A minibinder for a TerB family protein

The starting design was a 93-residue minibinder that laid two helices against a mostly helical surface of its target, a TerB family tellurite resistance protein from Cohaesibacter. All structures and binding effects described here were computed, and none was measured.

The target, possibly one domain of the full protein: MGLFSALDRSNINIDFRDDMHAKATLITAMSALDGEISKDEIDIAPIVKALCVGLDNTDQAKDHFKSLRETYSTPEIIAAAFSYIEPEAHRTVFFAACMVTMADGFVDFDEQEALFDMATLSPALSDDIASQIVGVAGMLIKEKKHQQQKQA

The starting binder: GEVEVEVEITFTEGNPAKAINQLMEILLELLDGAKGDPKKYAALQSFAAKLILKFLEEAKPGKDYTATGEVTYDDETETYEFEITVEEVEENQ

Folding the sequences together gives this model.
Amino acid sequence: MGLFSALDRSNINIDFRDDMHAKATLITAMSALDGEISKDEIDIAPIVKALCVGLDNTDQAKDHFKSLRETYSTPEIIAAAFSYIEPEAHRTVFFAACMVTMADGFVDFDEQEALFDMATLSPALSDDIASQIVGVAGMLIKEKKHQQQKQA
Amino acid sequence: GEVEVEVEITFTEGNPAKAINQLMEILLELLDGAKGDPKKYAALQSFAAKLILKFLEEAKPGKDYTATGEVTYDDETETYEFEITVEEVEENQ
């Protein structure tokens, strides 16, 4: 049983202002789950901002996340935000979450396992679709890293 | 080389997130269709990543875009080649 599939979500009562706020909170929580210790090798922020339109409210999402962490674990916050977001946006949000996780240029087994477990929260993310999105996200990070090395 | 895949989609409403959602649906269907061909699947995975990245780097809120992609197989090199454009939709001026 993984980080998300093992959660008892019956006691989670988290509100979001709107879809954009929930997406921003989810991405903030994913970044915190990744363990902010290692520096990102790739500047992923413009890409994530484009995927989730309105991440100009990132400071508000950080404040919201910090407040929620007084009561809830990071996986609980991610699951709540993901449930709030309309299912037709789940694939794009999952893609953004993958890229946030991969931004340091290295994905270990535990991080990959957590992403696939997160996908089980959504009927829009079968194992096949989640695998495809993870693969495309990995290739995108690789391409972006290559571009940044040439621009340096 | 023979054209294996063509993607052309015009995004309206000036909403890059909605556009990416539509693009993802198309690209995931292409990947699903190639599951029995590992070499083609890997090529389409790279193609999808490049197309999405180019769109994300060029798209701006409030503007509309046409994204195009073409994948060809080159018999001489035995590789897949990509041609990708993302162009802003302009009024007739």

The binder's first helix set Met24 and Leu28 against a patch formed by target Phe95, Gln132 and Ile133. Its second helix brought Ala48, Ala49, Ile52 and Leu53 onto the nonpolar surface around target Val136 and Leu140. Hydrogen bonds and salt bridges bordered this core. Each variant was built on the current lead, initially this design, and compared with it.

The first mutation was L31F, at a first-helix leucine that rested against target Gln132. The variant ranked worse. Phenylalanine kept that contact and reached target Val136, but binder Leu28 lost target Ile133 and binder Gln45 lost target Met139. The rigid ring may have displaced its neighbours.

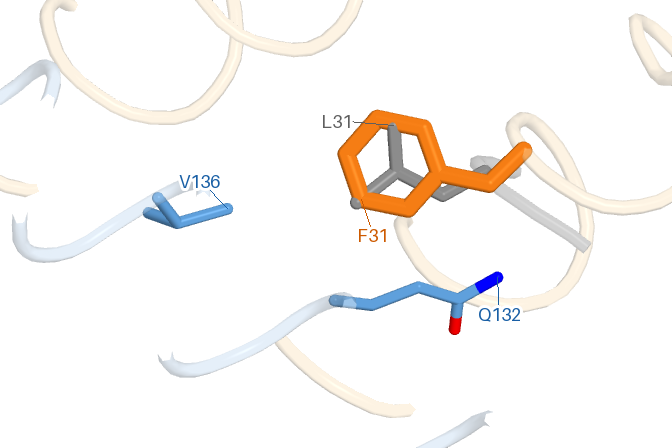
L31F beside target Gln132 and Val136, with the old side chain in gray, the new one in orange and target residues in blue. Here and below, any dashes link polar atoms that lie close in one sampled model; the discussion ignores those that don't recur across predictions.

One turn away, L28T replaced the leucine lying against target Gln132 and Ile133. Computed binding went down. Threonine held only Gln132, and the second helix lost contacts with target Met139 and Leu51. A shorter, more polar side chain probably covered this patch less well.

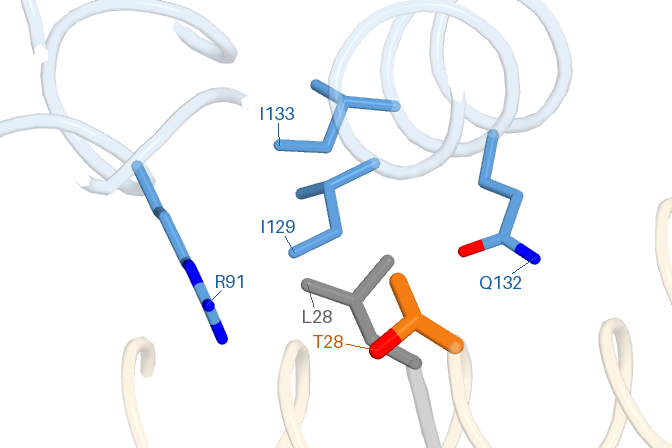
L28T with target Arg91, Ile129, Gln132 and Ile133.

N21L changed a first-helix asparagine that hydrogen-bonded to target Thr92 and the backbone of target Glu88. It was predicted to diminish binding greatly. Leucine only grazed those residues, and second-helix contacts with target Ile47 and Leu51 disappeared. The likely cost was leaving polar target groups without their hydrogen-bonding partner.

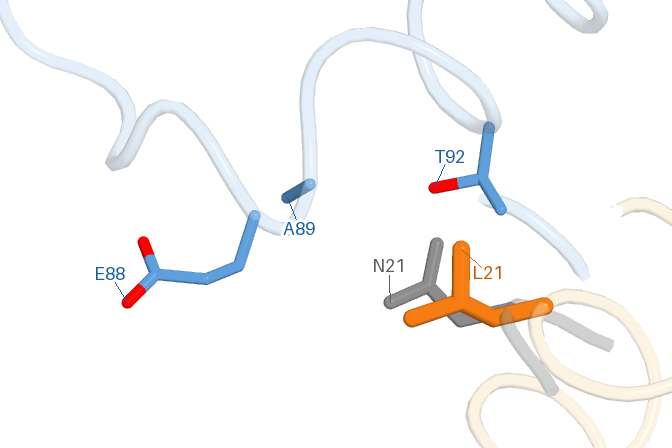
N21L with target Glu88, Ala89 and Thr92.

L28I swapped the leucine on target Gln132 and Ile133 for its isomer. Expected affinity was about the same, and the mutation was not kept. Isoleucine sat against target Ile129 and Ile133. Taken with the threonine result, this suggested that nonpolar bulk mattered more here than exact shape.

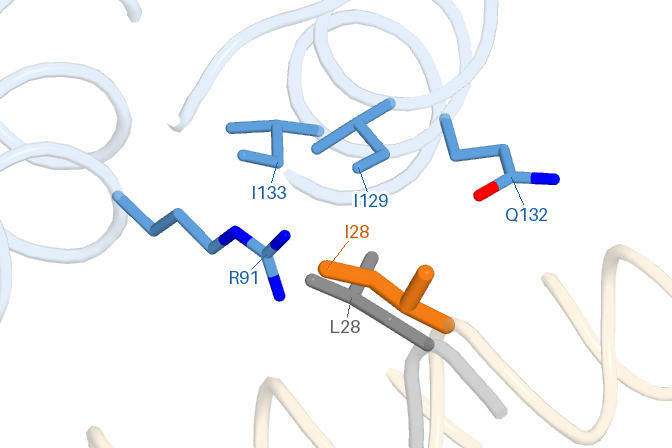
L28I with target Arg91, Ile129, Gln132 and Ile133.

The next variant combined N21V with Y41L and Q45E in the second helix. In the lead, Asn21 bonded to target Glu88 and Thr92, Tyr41 brushed target Gln132, and Gln45 lay across target Gly135, Val136 and Met139. The combination ranked worse. Valine touched Thr92 without hydrogen bonding, leucine found no lasting partner, and glutamate kept only Gly135. Binder Met24 also traded target Ile133 for Thr92. Lost hydrogen bonds and thinner packing could both have contributed, and no single mutation could be blamed.

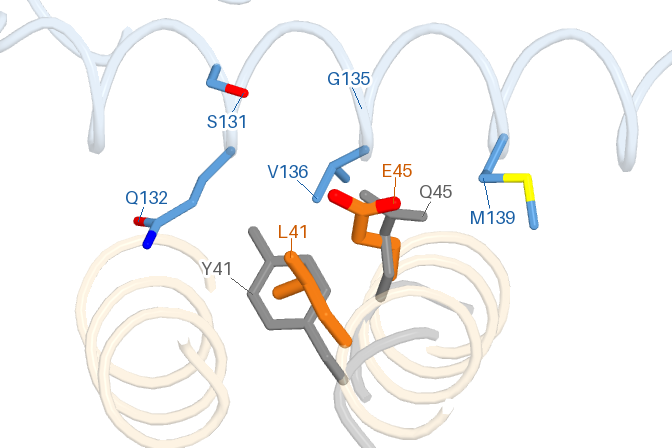
Q45E and Y41L with target Ser131, Gln132, Gly135, Val136 and Met139.

L31M put methionine in place of the leucine touching target Gln132. Computed binding was essentially unchanged, so the lead stayed. Methionine contacted target Val136 instead, and its flexibility may have let it settle where phenylalanine had disturbed other contacts.

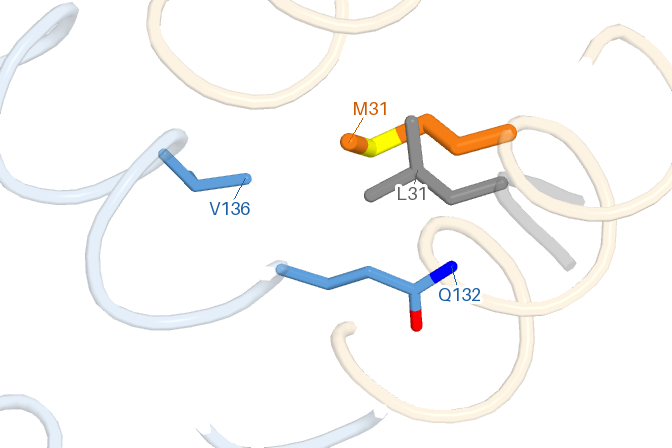
L31M with target Gln132 and Val136.

In the second helix, L53A replaced a leucine nestled among target Ile47, Leu140, Glu143 and Lys144. The mutation was predicted to destabilize the complex. Alanine scarcely reached Leu140, probably leaving a gap where leucine had met both nonpolar residues and the carbon stems of charged ones.

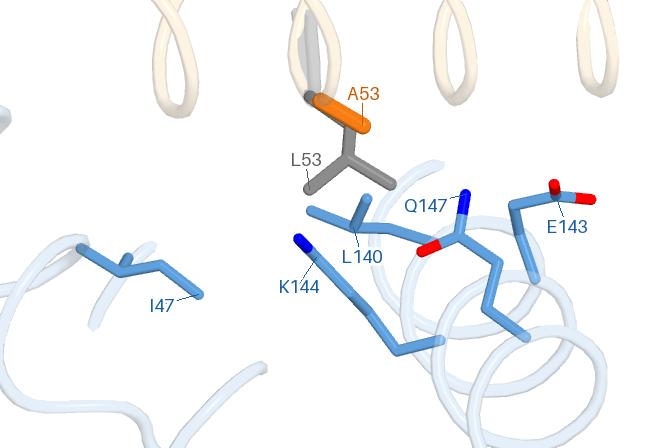
L53A with target Ile47, Leu140, Glu143, Lys144 and Gln147.

N21Y, E25Q and L56Y came together. Binder Asn21 had bonded to target Glu88 and Thr92, binder Glu25 had formed a salt bridge with target Arg91, and binder Leu56 had touched target Ala50 and Leu51. The set was expected to reduce affinity. The new Tyr21 kept the backbone bond to Glu88 but merely leaned on Thr92, Gln25 hydrogen-bonded to Arg91, and Tyr56 met target Pro46, Ile47 and Ala50. Several other contacts shifted. Losing the charge pair or accommodating the large rings might explain the result, though their effects were not separated.

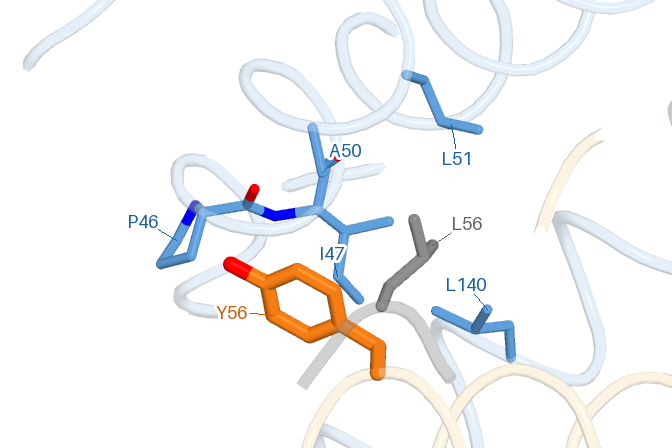
L56Y with target Pro46, Ile47, Ala50, Leu51 and Leu140.

E57K reversed the charge of a second-helix glutamate that formed a salt bridge with target Lys144. It was predicted to boost binding, and this variant became the current lead. The new lysine had no consistent target partner, and binder Gln45 lost target Gly135. These contacts did not explain the gain, but evidently a modelled salt bridge could be dispensable.

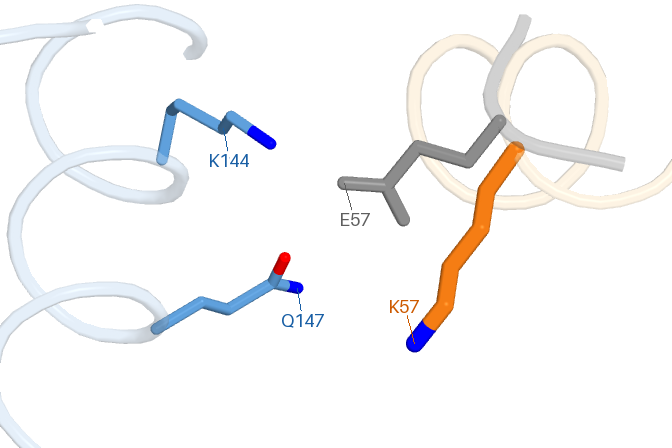
E57K with target Lys144 and Gln147.

On that lead came I20L, E25D and the reversal K57E. In the first helix, Ile20 had rested on target Leu51 and Glu25 by now only skimmed target Arg91, while Lys57 in the second had no steady partner. Computed binding went up, and all three mutations were carried forward. Leu20 lay against target Thr92, Asp25 formed a salt bridge with Arg91, and the restored Glu57 just brushed target Lys144 and Gln147. Binder Asn21 gained target Ala89, while binder Lys50 lost its packing against target Glu143. A better-seated first helix was a plausible reason, although no mutation was tested alone.

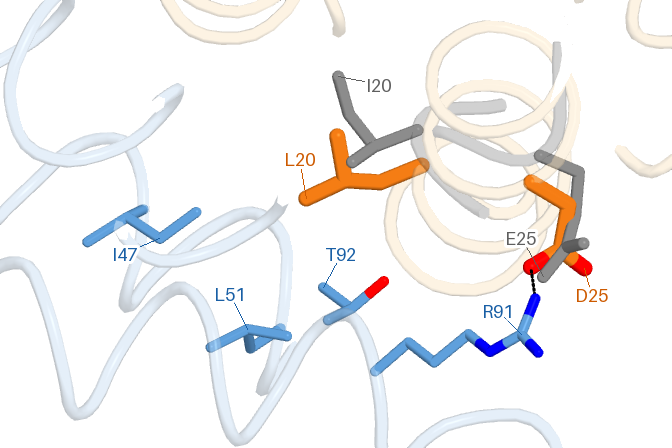
I20L and E25D with target Ile47, Leu51, Arg91 and Thr92.

L20N then replaced the leucine on target Thr92 with an amide of similar size. This variant ranked worse than the current lead. Asparagine hydrogen-bonded to the backbone of target Ala50 and Leu51, binder Asn21 regained its bond to target Glu88, and binder Met24 reached target Arg91. Polar groups must shed water to pair up, so the added bonds perhaps failed to repay that cost and the lost nonpolar contact.

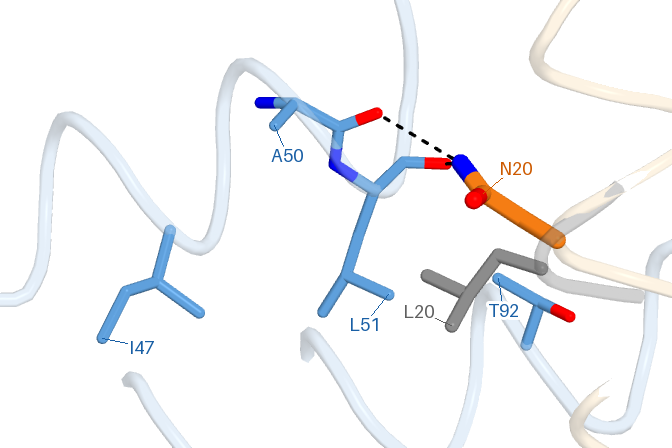
L20N with target Ile47, Ala50, Leu51 and Thr92.

Another variant joined A17V, K35N and E57L. Ala17, in the binder's first helix, touched target Leu51 and shared a backbone-to-backbone hydrogen bond with target Ala50. Lys35, in a binder loop, paired with target Asp128, and binder Glu57 lightly touched target Lys144 and Gln147. The variant ranked far worse. Its placement on the target was too uncertain for new contacts to be read. Valine might have crowded the close backbone approach, or the loss of the lysine's charge might have mattered, but both ideas remained conjecture.

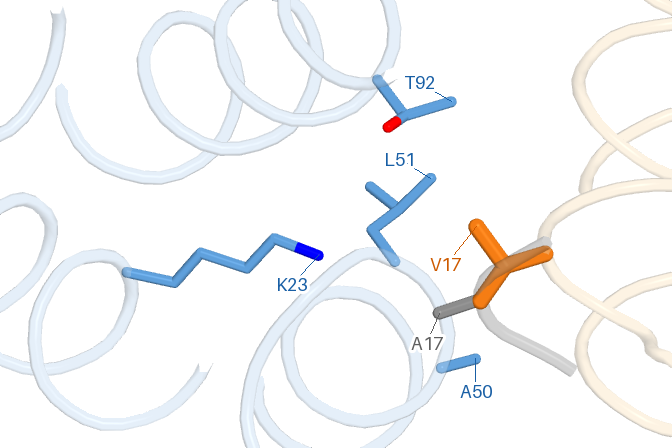
A17V with target Lys23, Ala50, Leu51 and Thr92.

M24V, L28A and K35L changed the methionine on target Phe95, the leucine on target Gln132 and Ile133, and the lysine paired with target Asp128. Together they were expected to reduce affinity sharply. Valine contacted Ile133 instead of Phe95, alanine hardly reached Gln132, and the loop's new leucine had no stable partner. Smaller core side chains and the missing salt bridge were both plausible causes, in unknown proportions.

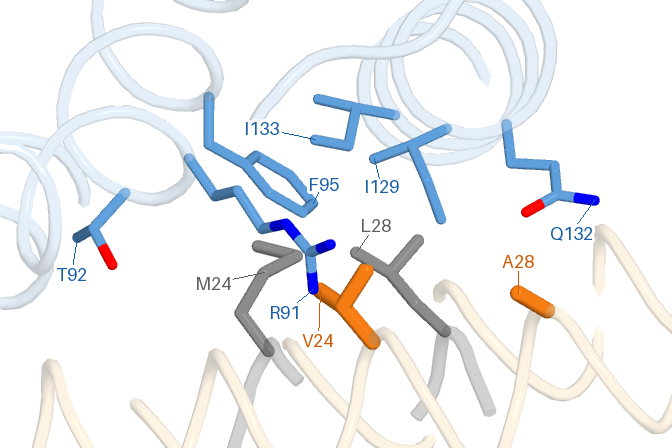
M24V and L28A with target Arg91, Thr92, Phe95, Ile129, Gln132 and Ile133.

N21M replaced the asparagine that, in this lead, touched target Ala89 and hydrogen-bonded to target Thr92. Computed binding went down steeply. Methionine lay against target Glu88, Ala89 and Thr92 but made no hydrogen bond. Every replacement tried here had lost the bond to Thr92, which suggested that packing could not substitute for it.

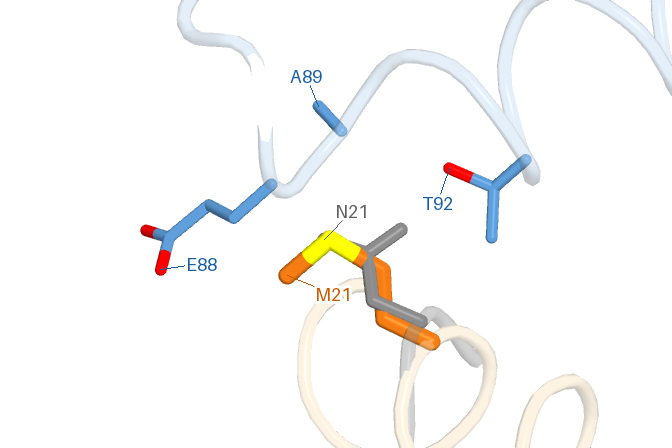
N21M with target Glu88, Ala89 and Thr92.

L56M altered the second-helix leucine that now rested on target Ile47. It was predicted to diminish binding. Methionine kept Ile47 and added target Pro46, while binder Pro16 gained target Val53 and binder Met24 gained target Thr92. The contacts offered no clear explanation, though holding a more flexible side chain still may have carried a cost.

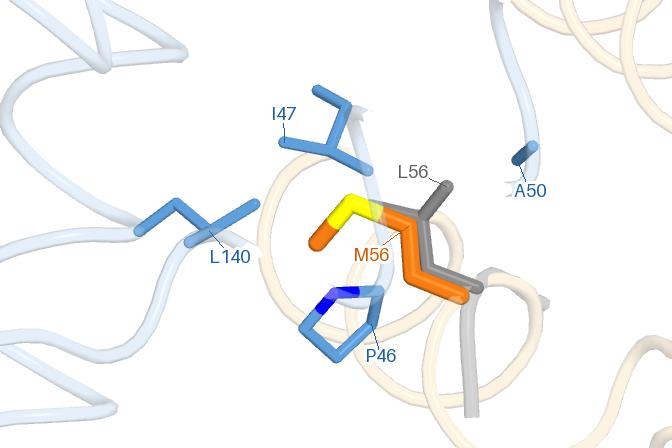
L56M with target Pro46, Ile47, Ala50 and Leu140.

The best design overall was therefore the lead produced by I20L, E25D and K57E: GEVEVEVEITFTEGNPAKALNQLMDILLELLDGAKGDPKKYAALQSFAAKLILKFLEEAKPGKDYTATGEVTYDDETETYEFEITVEEVEENQ

With position 57 back at glutamate, it differed from the start only by I20L and E25D. It ranked far better than the starting design, and its interface was predicted with confidence.

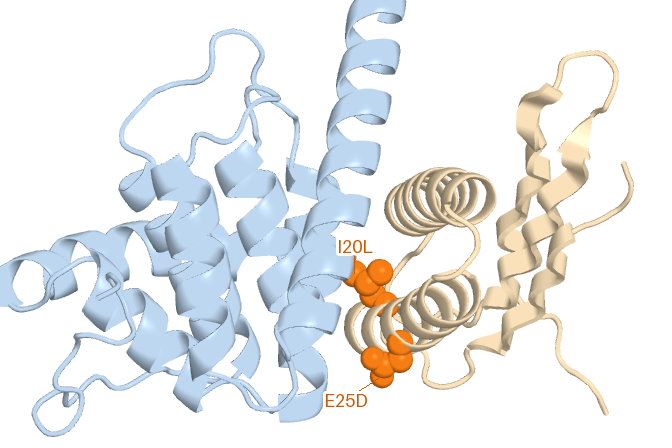
The final complex, with the target in pale blue, the binder in pale orange and the side chains changed by I20L and E25D as orange spheres.

Against this target, the predictions favored a well-filled nonpolar core with specific polar partners around it. On the binder's first helix, that meant Asn21 hydrogen-bonding to target Thr92, leucine or isoleucine at 28 against target Ile133, and the combination of Leu20 with an Asp25 facing target Arg91. Position 31 accepted leucine or methionine. On the second helix, the predictions favored leucine at 53 against target Leu140 and at 56 against target Ile47, while position 57 needed no salt bridge. Binder Ala17 near target Ala50, Met24 on target Phe95 and Lys35 opposite target Asp128 also seemed worth keeping, though they were changed only in groups. The changes to avoid, by these predictions, were shrinking the core side chains, placing an aromatic ring at 31, trading the leucine at 20 for a polar amide, and giving up the asparagine at 21.